Engineer: What surface does this minibinder cover on the GH16 domain of Sphingobacterium multivorum keratan-sulfate endo-1,4-beta-galactosidase?

Target: NATTVATTDYELIWSDEFNSSGGFDSTKWSYADRGTVAWNKYMTSLPAYASQDGSNLVLRMDNAVVAGDPVAYHAGGVKSMGKFSMTYGKVEVRAKFTQGRGSWPAIWMMPEPATAYGGWPSCGEIDSMEHVNNESVMYHTIHNGSVTNANGGSTASKSATYNTTDYNLYTMIWSPNDIRFYVNNSLQYTYARVSGGGTQQWPFDVPFYLILNQAGGAGWPGAITNADLPFSMQVDYVRVYKLPLF

Starting binder: MKKKKYEIEVELLGKKYKFEVYKTEKQVKKGKKFIQGQIDLYLAEGDEKQAKNVVKNFREFIKEVNKKN

The predicted pose of the binder on its target:
Amino acid sequence: NATTVATTDYELIWSDEFNSSGGFDSTKWSYADRGTVAWNKYMTSLPAYASQDGSNLVLRMDNAVVAGDPVAYHAGGVKSMGKFSMTYGKVEVRAKFTQGRGSWPAIWMMPEPATAYGGWPSCGEIDSMEHVNNESVMYHTIHNGSVTNANGGSTASKSATYNTTDYNLYTMIWSPNDIRFYVNNSLQYTYARVSGGGTQQWPFDVPFYLILNQAGGAGWPGAITNADLPFSMQVDYVRVYKLPLF
Amino acid sequence: MKKKKYEIEVELLGKKYKFEVYKTEKQVKKGKKFIQGQIDLYLAEGDEKQAKNVVKNFREFIKEVNKKN
Repeated sequence: NATTVATTDYELIWSDEFNSSGGFDSTKWSYADRGTVAWNKYMTSLPAYASQDGSNLVLRMDNAVVAGDPVAYHAGGVKSMGKFSMTYGKVEVRAKFTQGRGSWPAIWMMPEPATAYGGWPSCGEIDSMEHVNNESVMYHTIHNGSVTNANGGSTASKSATYNTTDYNLYTMIWSPNDIRFYVNNSLQYTYARVSGGGTQQWPFDVPFYLILNQAGGAGWPGAITNADLPFSMQVDYVRVYKLPLF
Repeated sequence: MKKKKYEIEVELLGKKYKFEVYKTEKQVKKGKKFIQGQIDLYLAEGDEKQAKNVVKNFREFIKEVNKKN
């Protein structure tokens, strides 16, 4: 009974159904910013890489030439930073994504501000879904001061099977006691608050915002095989609910 | 529905624990189900320590919420 999710017990507080064509709703999302680390080095703030097709938000990665922007690959992502954040709640994301050597789609959350508890990894990170390359599993991962090593890996990480050729429903339930991760309403992984662990173990009591992105070509997945491009993650919806009593 | 002072009661290992909340009756019913559900999940997994932490963590959270009211 307690291993599945009952949606009718929760109050919807924020959502995007992605039912338009063209740009994403700019009152809810911004482009994910390009930076210098593996996941964001190819982020590109252009509609070609983050836009709606009438049924999904489409986050794309390819090797097309973009005038004035000579990086080898261009990729898309969106973030709700500055527009929506939450402390505790249930987050549902229904999505599908392509496989390919070098691909790294993700559904995840970071605190706002990221300087909480002294910055990353102590500030926390909640990864509801990460996938690399052509693996038949995806990963749920927690980062914080207790579990994240110097190389950026985490001891709080668990793989789960998923439908590799269709949408899956990725759900997390975040309470003051734990963070639970579900695939298609089946509980896969629980990261619990541990007595005596302090904020290094549990920094998950501040606001977090959502990030959705199709990354690749660096870090965990390694180099892209160009014949496998383009990569995309198609997101059918995001729905956020407050927990009972909250 | 109007918010009122209610008491949520959950059971853990034969003992009853109470949380005073200022919510609607509907919120209280769903809240009891949620907290009891987490307790029951940990007990089913054989993790009595974490089942006890559910009560501890929610009590502290609810105390903080109540201070703001």

Analyst: It covers strands and loops around target Ser175, Pro176, Asp178 and Arg180, extending to the hydrophobic tail, Leu243 to Phe246. All structures here are computer models, and the binding effects are predicted from them, not measured. Each design is compared with its parent, the best so far.

Engineer: What does K23A/L41E/Q50A/N53D do?

Analyst: Predicted affinity is about the same, so the parent stays. Binder Glu41, in the first helix, forms a salt bridge with target Arg180, and binder Asp53 hydrogen-bonds to target Ser195. The alanines give up hydrogen bonds to the target backbone at Leu245 and Arg193, so gains and losses may cancel.

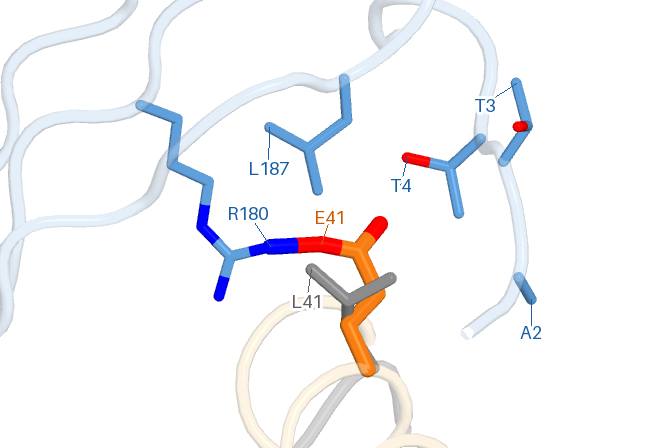
L41E near target Thr4 and Arg180, with the old side chain gray, the new one orange and target residues blue. In every panel, a dashed line is a polar contact in that particular model; a bond that most other predictions lack is treated as absent in the text.

Engineer: And N53E?

Analyst: Predicted binding is essentially unchanged. In the binder's second helix, glutamate rests against target Ser195, which asparagine only grazes, but the mutation is not kept.

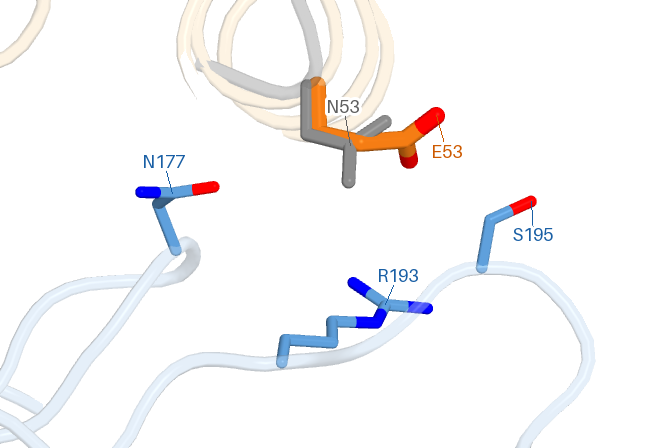
N53E with target Asn177, Arg193 and Ser195.

Engineer: How about Q27Y?

Analyst: The modelled interface deteriorates. Binder Gln27, in the first helix, hardly reaches the target, whereas tyrosine hydrogen-bonds to target Glu11 and Lys242. Binder Lys23 loses its packing against target Leu245, which may outweigh those bonds.

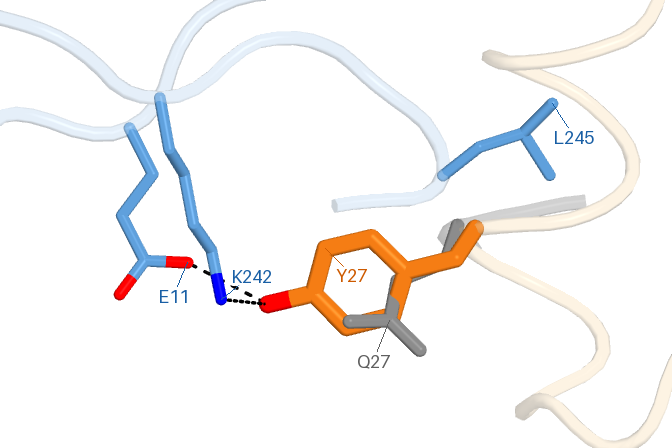
Q27Y with target Glu11, Lys242 and Leu245.

Engineer: What happens with G31L/K33Y?

Analyst: Predicted affinity decreases. In the first helix, leucine makes as little contact with target Pro244 and Leu245 as glycine does, and tyrosine forfeits the lysine's salt bridge to target Asp9. Either mutation could be responsible.

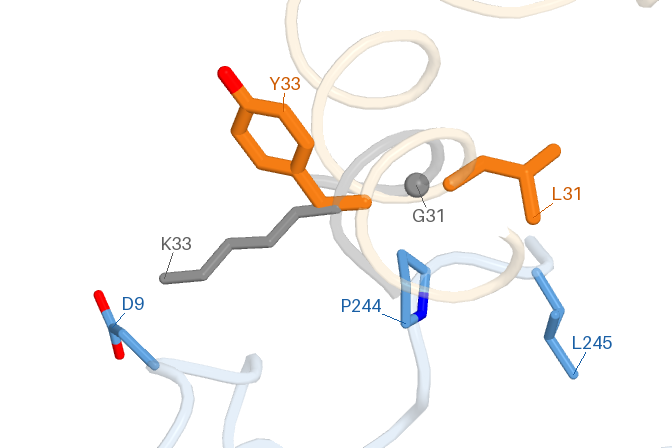
G31L/K33Y with target Asp9, Pro244 and Leu245.

Engineer: And L41F?

Analyst: Predicted binding is far stronger, and this becomes the parent. Phenylalanine keeps leucine's contacts with target Ala2 and Arg180 and adds Leu187. Its flat ring plausibly covers the arginine and leucine more fully. Binder Gln38 and Gln50 also gain hydrogen bonds to target Asn177.

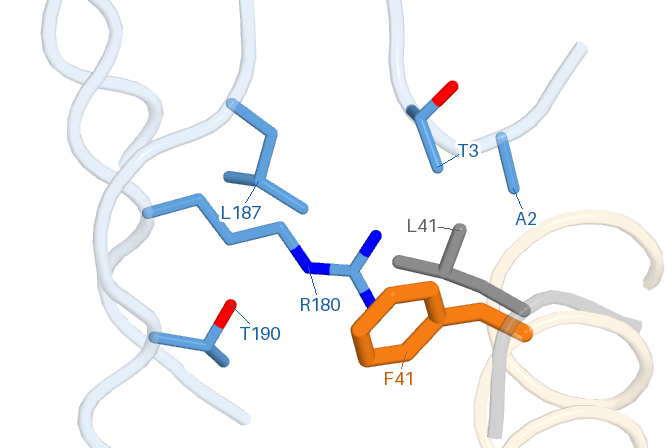
L41F with target Ala2, Arg180 and Leu187.

Engineer: What about I8L/K23A/F58Y/E64K?

Analyst: The modelled interface improves slightly, and all four carry forward. In the binder's strands, residue 8 shifts from target Leu245 to Phe246, while Ala23 loses the lysine's hold on target Leu245. In its second helix, Tyr58 adds a hydrogen bond to target Ser175, and Lys64 pairs with target Asp205, a charge that glutamate cannot complement. No single mutation can take the credit.

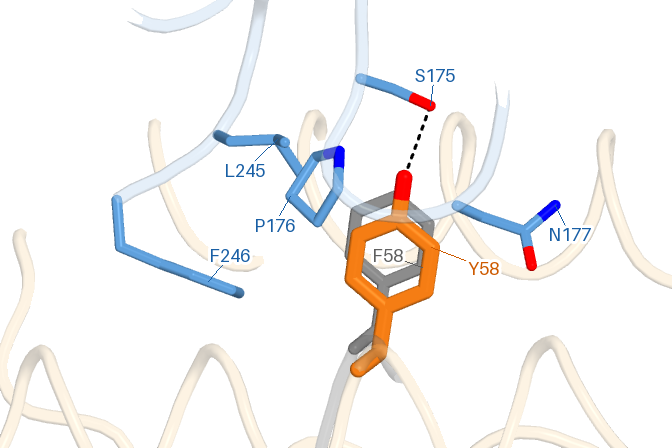
F58Y with target Ser175, Pro176, Asn177 and Leu245.

Engineer: What does G31A do?

Analyst: It is predicted to destabilize the complex. In the parent, binder Gly31 makes a backbone-to-backbone hydrogen bond with target Pro244. Alanine touches target Leu245 instead, and binder Phe34 also loses Pro244. The close backbone approach probably leaves little room for a side chain.

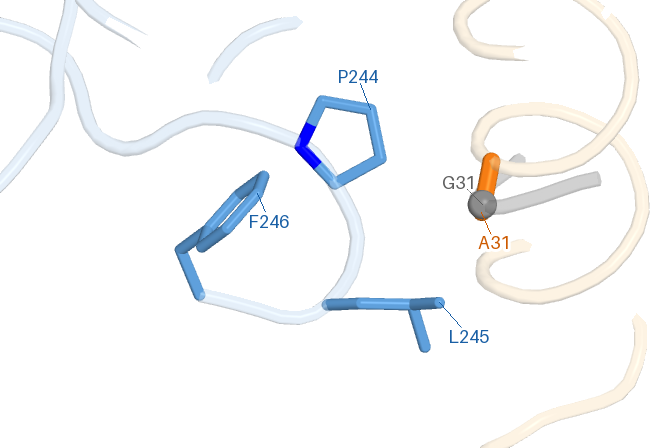
G31A with target Pro244, Leu245 and Phe246.

Engineer: And K30Y/N53E/E60D/F61I?

Analyst: Predicted binding is weaker. Binder Tyr30 adds contact with target Asp9, and binder Glu53 hydrogen-bonds to target Ser195. However, E60D breaks a salt bridge to target Arg193, and F61I loses contact with target Tyr88. Removing that aromatic pairing is a plausible cause, though it is not isolated.

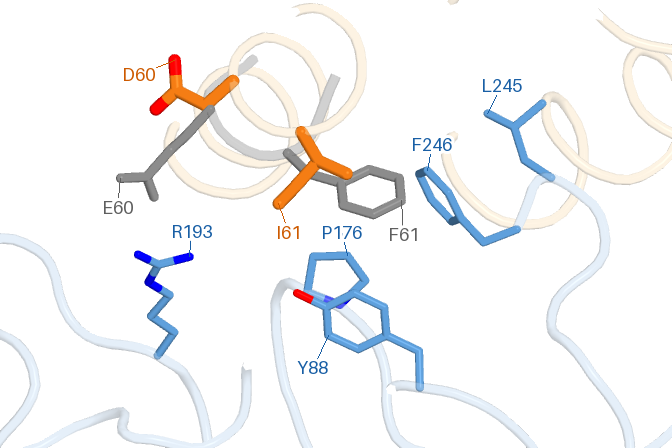
E60D/F61I with target Tyr88, Pro176, Arg193 and Phe246.

Engineer: How does Q38Y/F41E fare?

Analyst: Predicted affinity holds level, and the parent stays. Binder Glu41 loses target Leu187 but forms a salt bridge with Arg180 and hydrogen bonds to the target backbone at Thr4 and Val5. Binder Tyr38 keeps the bond to target Ser175, drops the one to Asp178, and lies against Val5, Asn177 and Arg180. These contacts may compensate for the missing phenylalanine.

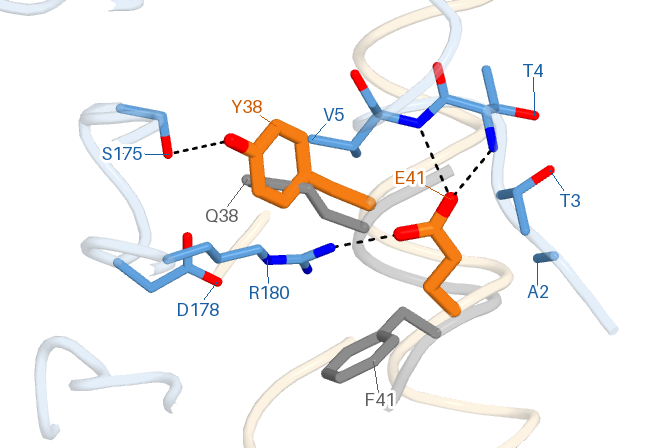
Q38Y/F41E with target Thr4, Val5, Ser175, Asp178 and Arg180.

Engineer: What about E60D alone?

Analyst: The modelled interface is no better or worse, so the mutation is set aside. The shorter aspartate loses the salt bridge to target Arg193, suggesting that this pairing contributes little.

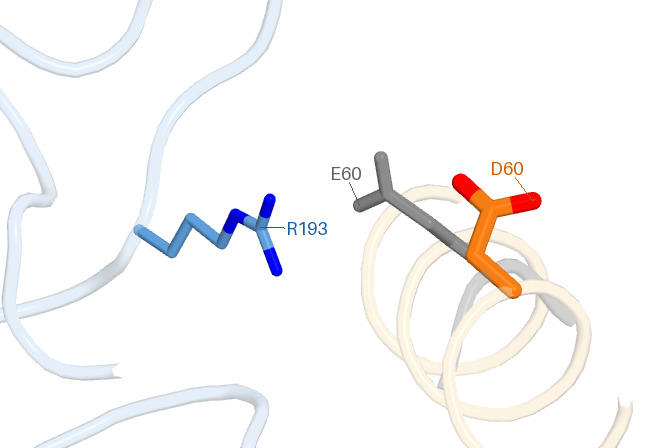
E60D with target Arg193.

Engineer: And Y58L?

Analyst: Affinity is expected to stay much the same. Leucine trades the hydrogen bond to target Ser175 and contacts with Pro176, Asn177 and Leu245 for contact with Phe246. Tyrosine stays in the parent, but its hydroxyl appears dispensable.

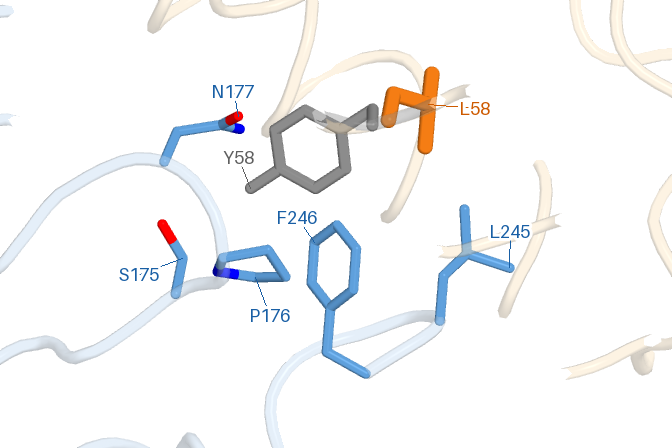
Y58L with target Ser175, Pro176 and Phe246.

Engineer: What does F41W/Y58L give?

Analyst: Predicted binding hardly moves, and neither mutation is kept. Binder Leu58 again meets target Phe246, while tryptophan retains target Arg180 and Leu187 and reaches Thr190. Since Y58L alone is neutral, the larger ring seems tolerated without adding anything.

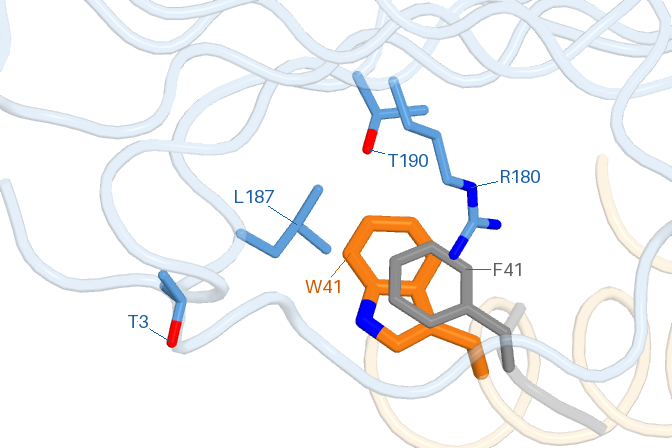
F41W with target Arg180, Leu187 and Thr190.

Engineer: How about L8I/F41E?

Analyst: Predicted affinity decreases sharply. Binder residue 8 moves from target Phe246 back to Leu245. Glutamate pairs with target Arg180 and bonds to the Val5 backbone, but loses Leu187. With no Tyr38 in this binder, the ring's loss may go uncompensated, although L8I could contribute too.

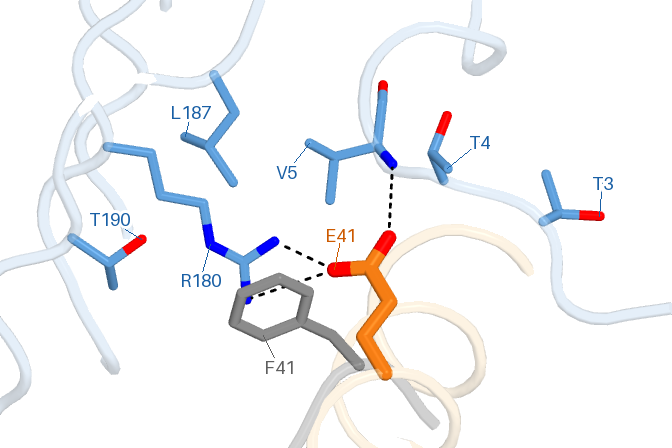
F41E with target Val5, Arg180 and Leu187.

Engineer: And K33Y alone?

Analyst: It is expected to reduce affinity. Tyrosine leans on target Thr4 in place of the lysine's salt bridge with Asp9. A positive charge seems useful beside that aspartate, which also fits G31L/K33Y.

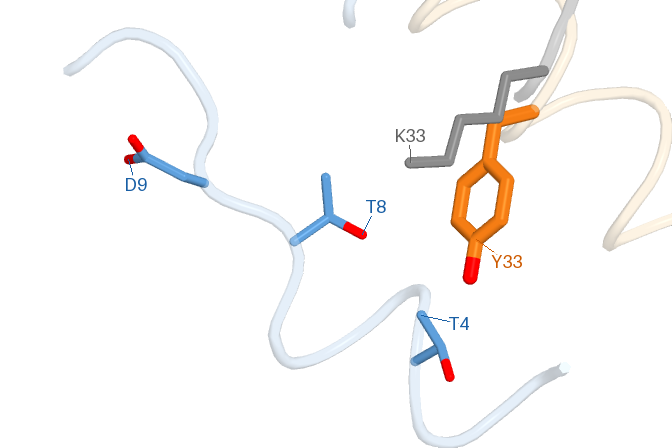
K33Y with target Thr4 and Asp9.

Engineer: What happens with K52E/F61Y?

Analyst: The pair is predicted to stabilize the complex slightly, making this the parent. Binder Tyr61 keeps a ring against target Tyr88 and Pro176, touches Leu245 and hydrogen-bonds to the Phe246 backbone. Binder residue 52, also in the second helix, has no lasting target contact before or after. Tyrosine is thus the likelier contributor, but a charge effect remains possible.

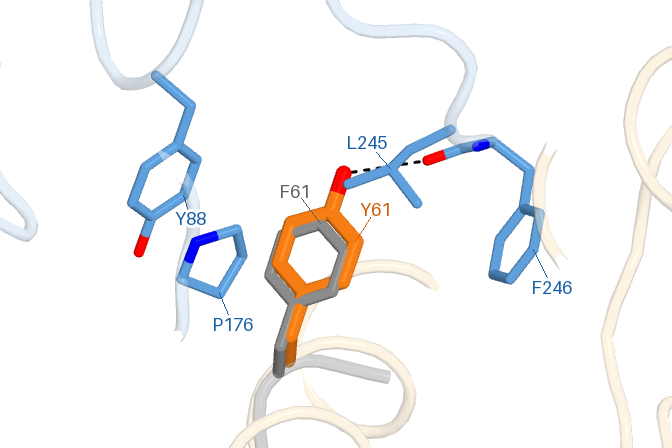
F61Y with target Tyr88, Pro176, Leu245 and Phe246.

Engineer: And K5M/K63E?

Analyst: Predicted affinity is about unchanged, so the parent stands. These positions, in the binder's first strand and second helix, make no consistent target contact in either form.

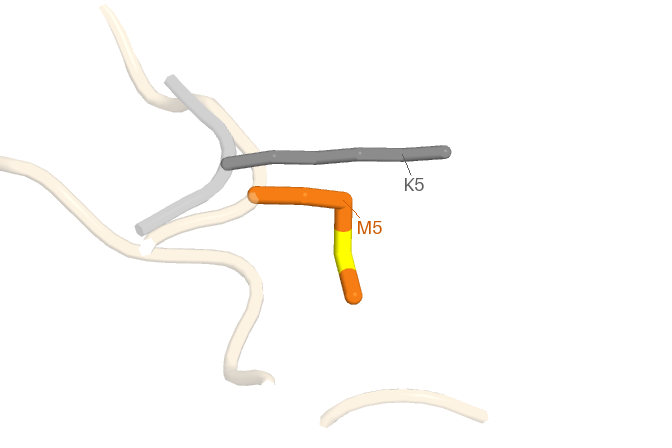
K5M, with no target residue close enough to draw.

Engineer: Which design is best overall?

Analyst: The one carrying I8L/K23A/L41F/K52E/F58Y/F61Y/E64K. Its interface is modelled with confidence, and its predicted binding is far stronger than the starting binder's.

Its sequence: MKKKKYELEVELLGKKYKFEVYATEKQVKKGKKFIQGQIDFYLAEGDEKQAENVVKNYREYIKKVNKKN

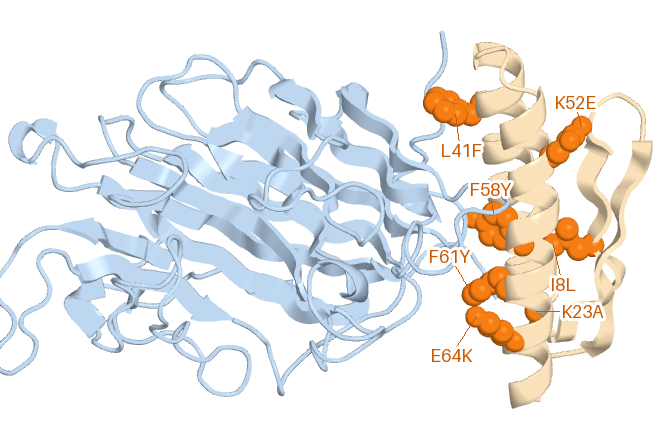
The whole final complex, with the target pale blue, the binder pale orange and side chains that differ from the start as orange spheres.

Engineer: What does this target want from a binder?

Analyst: The predictions most clearly favor an aromatic ring at binder position 41, over target Arg180 and Leu187, and phenylalanine suffices. They also favor glycine at binder position 31 against target Pro244, lysine at 33 beside target Asp9, and probably an aromatic residue at 61 against target Tyr88 and Pro176.

Around these, hydrophobic binder residues such as Leu8, Phe34 and Ile35 cover the target's tail, while binder Gln38 and Tyr42 hydrogen-bond to target Asp178. Binder position 58 accepts tyrosine or leucine, and 60 accepts either acidic residue.

The predictions disfavor a side chain at binder position 31, tyrosine at 27 or 33, and apparently glutamate in place of the ring at 41 without compensating contacts nearby. An extra hydrogen bond or salt bridge does not by itself ensure higher predicted affinity.